Reshaping a minibinder for a tRNA-binding domain

The target is a tRNA-binding domain-containing protein, possibly just one domain of it: MITLEQFDEVDMRVGTITAVSLNKRARKPAYKVTVDLGELGSKTSSAQLTNYEPEEIIGKQVVCVCSFEPIRIGDVKSEIRILGSDTEDGCILLTSLGKVKDGSKIF

The starting design is a helical minibinder of 84 residues: GLSYEEARKEAEANMKYYGYSDEEIKEGEEFVEKNMDKFLELARKYGISDERAKKLAFEATMGYVDSNEIEEFIKEAKEWDEEQ

The target site is rich in positive charge. It includes a loop bearing Arg25, Arg27 and Lys28, a strand bearing Ile71, Arg72 and Ile73, and nearby Gln48 and Arg81. Every structure and outcome here is computed, and nothing has been measured. Each candidate is built from, and compared with, the best design so far, called the working design.

In which direction do Glu24 to Lys and Gly63 to Leu push predicted binding? Sharply downward, so neither is kept. Glu24, in helix 2, forms a salt bridge with target Lys28, while Gly63 sits in a loop grazing target Arg25, Arg27 and Gly74. The candidate has no reliable pose. Charge repulsion, crowding at the loop, or both could be responsible.

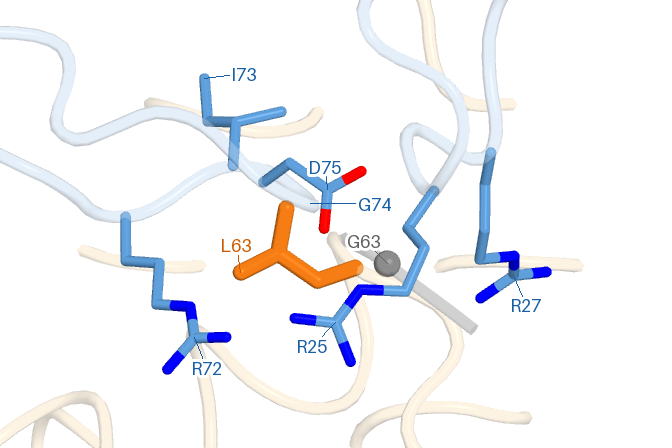
Gly63 to Leu, overlaid on the earlier design's pose near target Arg25, Arg27 and Gly74, with the old side chain gray, the new one orange and target residues blue. The close-ups each come from a single predicted structure, whose polar contacts are dashed; the text goes by what most predictions agree on, which may be fewer bonds.

What is the net effect of Glu59 to Leu? A large predicted loss, and Glu59 stays. From helix 3, it lies against target Ile71 and Arg72 and hydrogen-bonds to the Arg72 backbone. Leucine's side chain cannot make that bond, which may be why no convincing complex emerges.

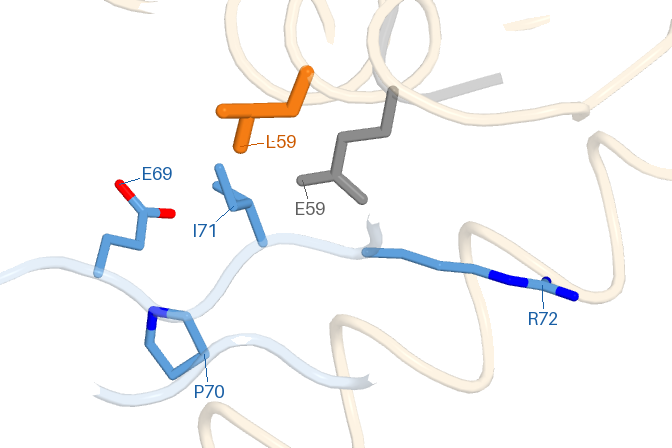
Glu59 to Leu beside target Pro70, Ile71 and Arg72.

Are Tyr18 to Ala, Glu24 to Gly and Glu59 to Ser a gain or a loss? Seemingly a heavy loss in modelled binding, and they are dropped. Tyr18, in helix 1, rests on target Ile73 and bonds through its backbone to target Gln48. Three contacting side chains shrink at once and the pose becomes uncertain, so none can be singled out.

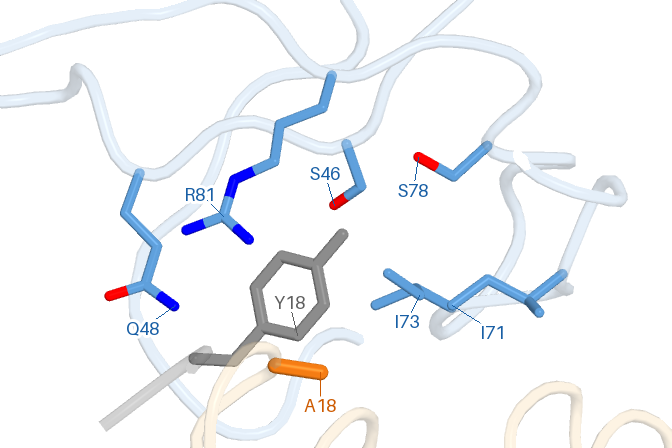
Tyr18 to Ala near target Gln48, Ile71 and Ile73.

Which is predicted to bind more tightly, the working design or a candidate with Tyr18 to Arg, Phe73 to His and Glu76 to Lys? The working design, which stands. Arg18 adds a bond to the target's Ser46 backbone but approaches target Arg81. In helix 4, His73 preserves phenylalanine's contacts with target Arg72, while Lys76 trades salt bridges with target Arg25 and Arg72 for one with Asp75. Placing positive charges beside arginines probably outweighs the new bonds.

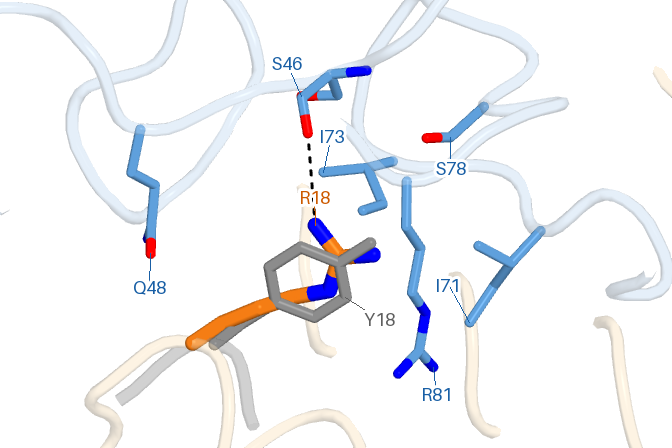
Tyr18 to Arg near target Ser46, Ile73 and Arg81.

Would Tyr18 to Phe, Glu24 to Gln and Trp80 to Phe be a step backward? Yes, predicted binding worsens greatly, and they are discarded. Phe18 retains tyrosine's contacts, but neutral Gln24 loses the bridge to target Lys28. In helix 4, Phe80 still meets target Arg72 and Lys77 but gives up tryptophan's packing on Asp75 and Val76. These losses may contribute, though none is tested alone.

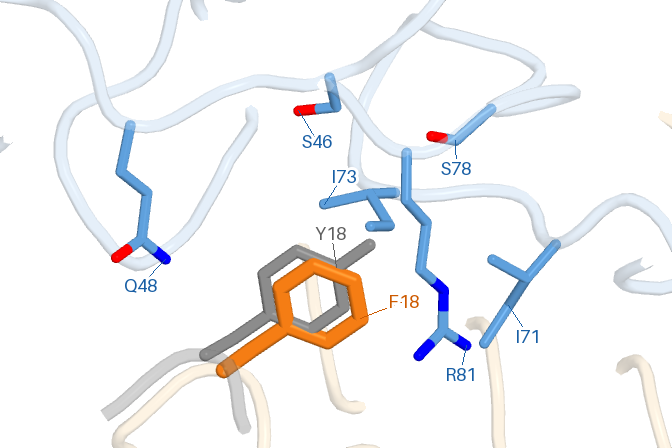
Tyr18 to Phe near target Gln48 and Ile73.

Which way does Phe73 to Val move modelled binding? Downward, so Phe73 remains. Valine still touches target Arg72, but the backbone hydrogen bond to it disappears, and the salt bridge with target Arg25 passes from binder Glu76 to Glu69. A ring may seat the arginine better than a short, branched side chain.

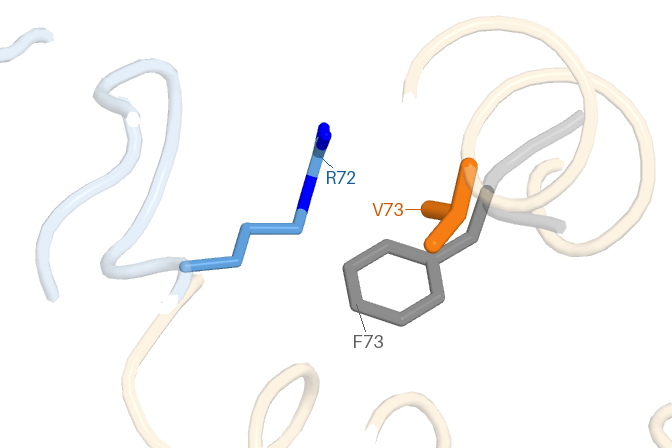
Phe73 to Val beside target Arg72.

What does Tyr17 to Trp do overall? It brings a net gain in predicted binding and enters the working design. Both residues lie against target Arg81 from helix 1. The contact partner is unchanged, but the broader indole ring plausibly offers more surface to arginine's flat, charged end.

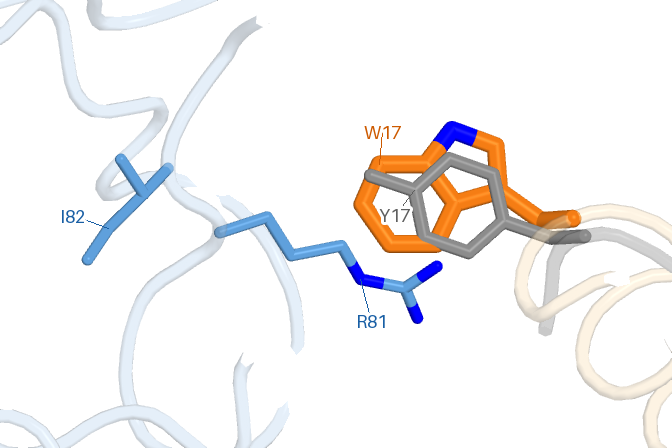
Tyr17 to Trp beside target Arg81 and Ile82.

Is Tyr18 to Lys a gain or a loss? Apparently a loss in computed binding, so Tyr18 stays. Lysine keeps the backbone bond to target Gln48 and reaches the Ser46 backbone, but abandons Ile73. The extra bond seems poor compensation for losing nonpolar packing and bringing positive charge to this site.

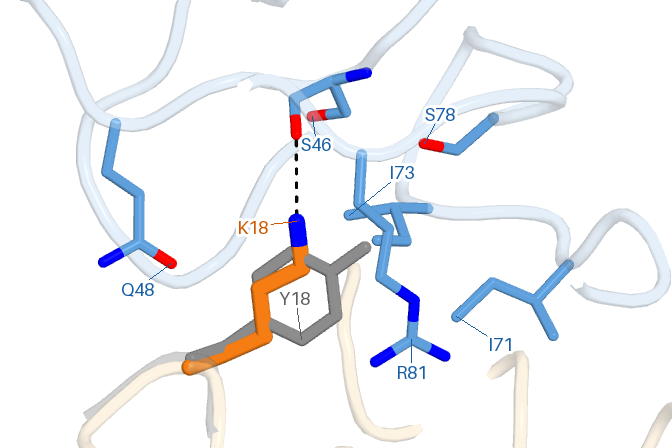
Tyr18 to Lys near target Ser46, Gln48 and Ile73.

Which should bind more tightly, the working design or a candidate with Glu27 to Asp, Glu59 to Leu and Glu76 to Ile? The working design by far, in the prediction, and it stands. Glu27, in helix 2, bridges to target Arg27 in this design, but the shorter aspartate makes no lasting contact. Leu59 holds target Ile71 but loses Arg72, and Ile76 forfeits both salt bridges. Leu59 was already damaging alone, so the others' share is unclear.

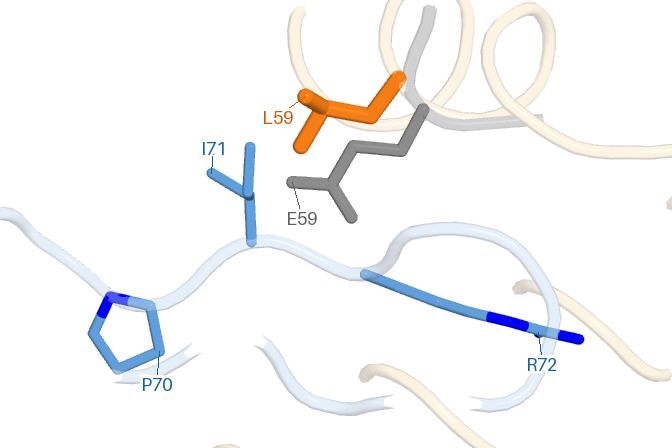
Glu59 to Leu beside target Ile71 and Arg72.

Would Met15 to Glu, Glu27 to Trp and Gly63 to His set the binder back? Yes, severely in the model, and none is retained. Position 15, in helix 1, loses its faint touch on target Arg27, and Trp27 replaces a salt bridge to that arginine with packing. His63 gains hydrogen bonds to target Arg25 and Gly74, while binder Tyr64 leaves target Ala26. The lost bridge or a crowded loop may outweigh the added contacts.

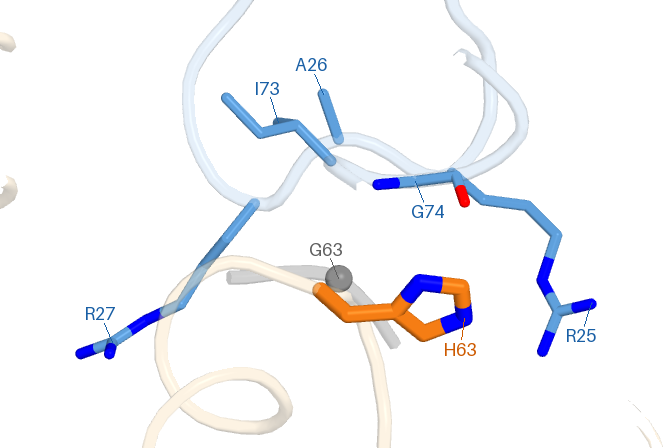
Gly63 to His near target Arg25, Ala26 and Gly74.

Where do Tyr18 to Thr, Tyr20 to Met and Glu59 to Trp send predicted binding? Steeply downward, and they are set aside. Tyr20 is a loop residue lying against target Arg27 and Lys28. Two contacting rings go, along with the glutamate that bonds to target Arg72, and no dependable pose remains to show which matters most.

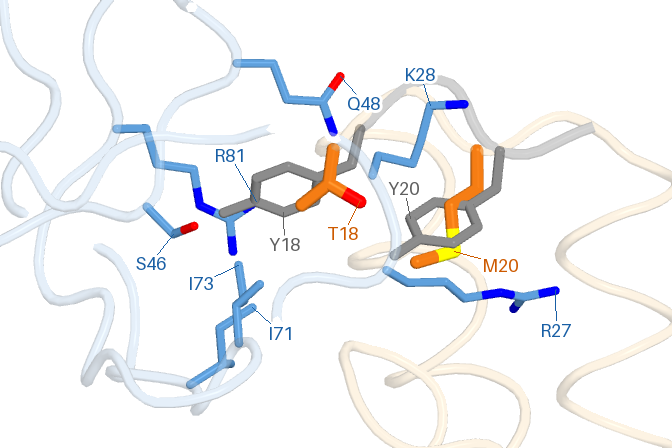
Tyr18 to Thr and Tyr20 to Met near target Arg27, Lys28 and Ile73.

What is the combined effect of Asn14 to Tyr and Glu27 to Tyr? A large predicted loss, leaving the working design unchanged. Asn14, in helix 1, touches target Ile71 and hydrogen-bonds to Arg81, whereas tyrosine only packs against them. Tyr27 loses the bridge to target Arg27. Both arginines thus lose a polar partner, a likely cost.

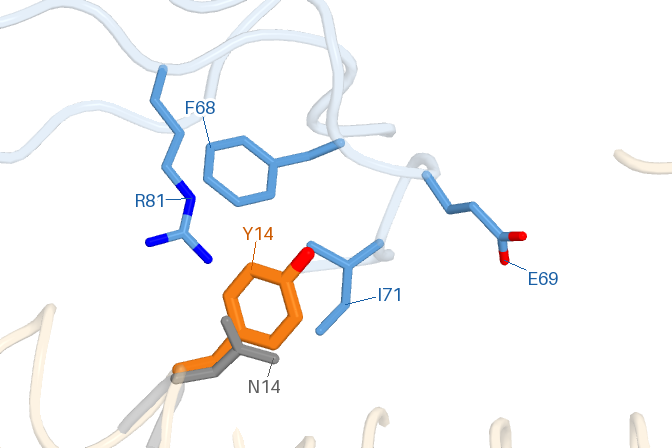
Asn14 to Tyr near target Ile71 and Arg81.

Do Trp17 to Phe, Glu59 to Val and Phe73 to Trp amount to a gain or a loss? Seemingly a major loss in modelled binding, so they go no further. The ring facing target Arg81 shrinks, the one facing Arg72 grows, and the glutamate's hydrogen bond becomes impossible. With no trustworthy pose, losing Glu59 is a suspect only by analogy with earlier candidates.

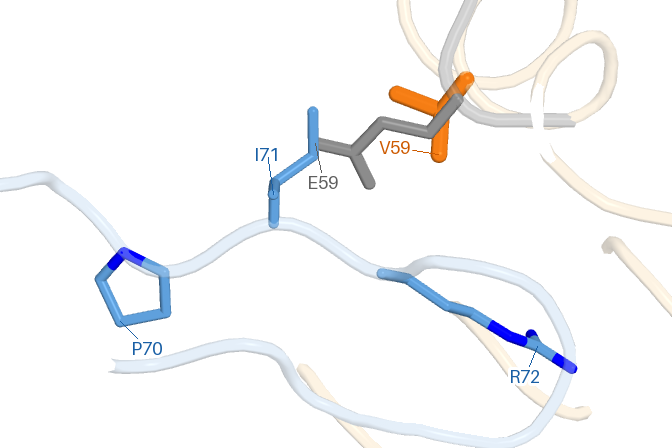
Glu59 to Val beside target Ile71 and Arg72.

Which is expected to bind more tightly, the working design or a candidate with Met62 to Phe and Trp80 to Met? The candidate, and both substitutions carry forward. In helix 3, Phe62 keeps the backbone pairing with target Arg27 and extends its packing from Ile73 to Ile71 as well. Met80 retains only target Arg72 among tryptophan's partners. Better coverage of the isoleucines is a plausible explanation, but the two changes are not separated.

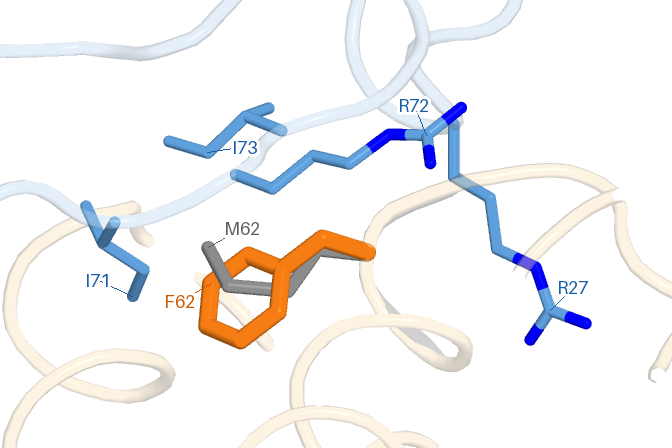
Met62 to Phe near target Arg27, Ile71 and Ile73.

Would Tyr18 to Phe, Glu24 to Gln and Tyr64 to Arg be a step backward? No, predicted binding more or less stands still, and they are not adopted. Phe18 touches both target isoleucines, while Gln24 again loses Lys28. In the loop, Arg64 keeps the backbone pairing with target Arg25 and swaps packing on Arg25 and Arg27 for a bond to the target's Lys24 backbone. The first two substitutions also appeared in a much poorer candidate, so their effect may depend on what accompanies them.

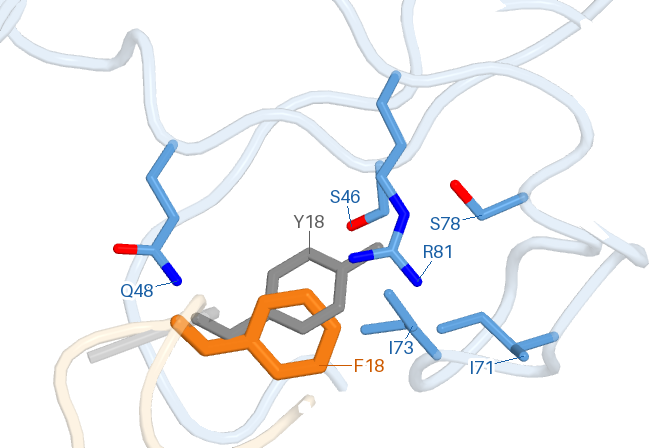
Tyr18 to Phe near target Gln48, Ile71 and Ile73.

In which direction do Phe62 to Val, Glu76 to Leu and Ala77 to Ser push modelled binding? Far downward, and all are rejected. Val62 loses target Ile71 and the backbone pairing with Arg27, and Leu76 loses both salt bridges. Ser77, in helix 4, turns a glancing contact with target Arg72 into a hydrogen bond, apparently too little to compensate.

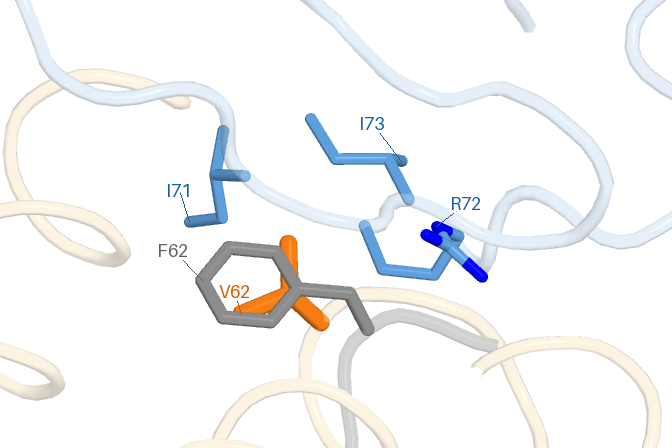
Phe62 to Val beside target Ile71 and Ile73.

What is the net effect of Met15 to Leu, Thr61 to Val and Ala77 to Gly? A predicted gain, and all three are kept. Position 15 has no stable target contact before or after, and Gly77 only brushes target Arg72, as alanine did. In helix 3, Val61 makes a backbone bond to target Arg27, which threonine only grazed in the working design, and Met80 picks up target Asp75. These small shifts do not clearly explain the gain.

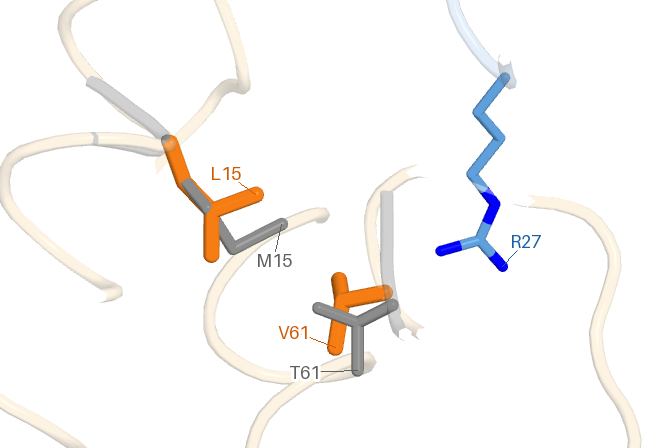
Thr61 to Val and Met15 to Leu, with target Arg27.

That candidate is the best overall, with a confidently modelled interface and far better predicted binding than the start. It carries Leu15, Trp17, Val61, Phe62, Gly77 and Met80: GLSYEEARKEAEANLKWYGYSDEEIKEGEEFVEKNMDKFLELARKYGISDERAKKLAFEAVFGYVDSNEIEEFIKEGKEMDEEQ

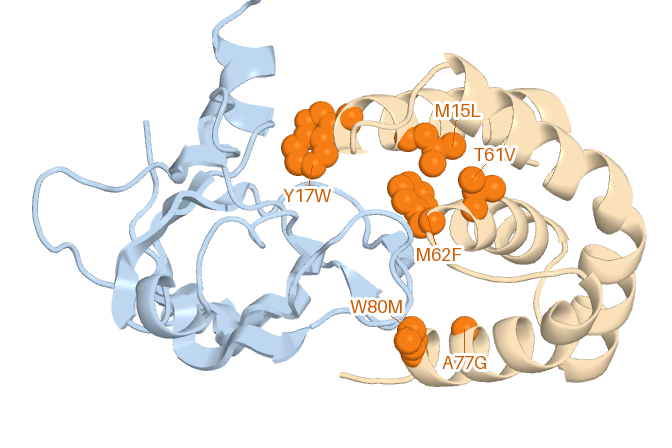
The final complex, with the target pale blue, the binder pale orange and side chains that differ from the start as orange spheres.

What does this target want from a binder? The predictions favor aromatic rings against its arginines and isoleucines: Trp17 on target Arg81, Phe73 on Arg72, Tyr18 on Ile73, and probably Phe62 across Ile71 and Ile73. They also favor polar partners, above all Glu59 at the backbone of target Arg72. Evidence from combined substitutions supports Glu76 for target Arg25 and Arg72, Asn14 for Arg81 and Glu27 for Arg27, while Glu24 looks more negotiable. Backbone bonds from binder positions 61, 62 and 64 hold the target's arginine loop.

The predictions argue against replacing Glu59, putting positive charge at position 18 or 76, shrinking Phe62 or Phe73 to valine, and enlarging Gly63, although several of these changes appear only in combinations. An added hydrogen bond seldom seems to repay the loss of established packing or salt bridges.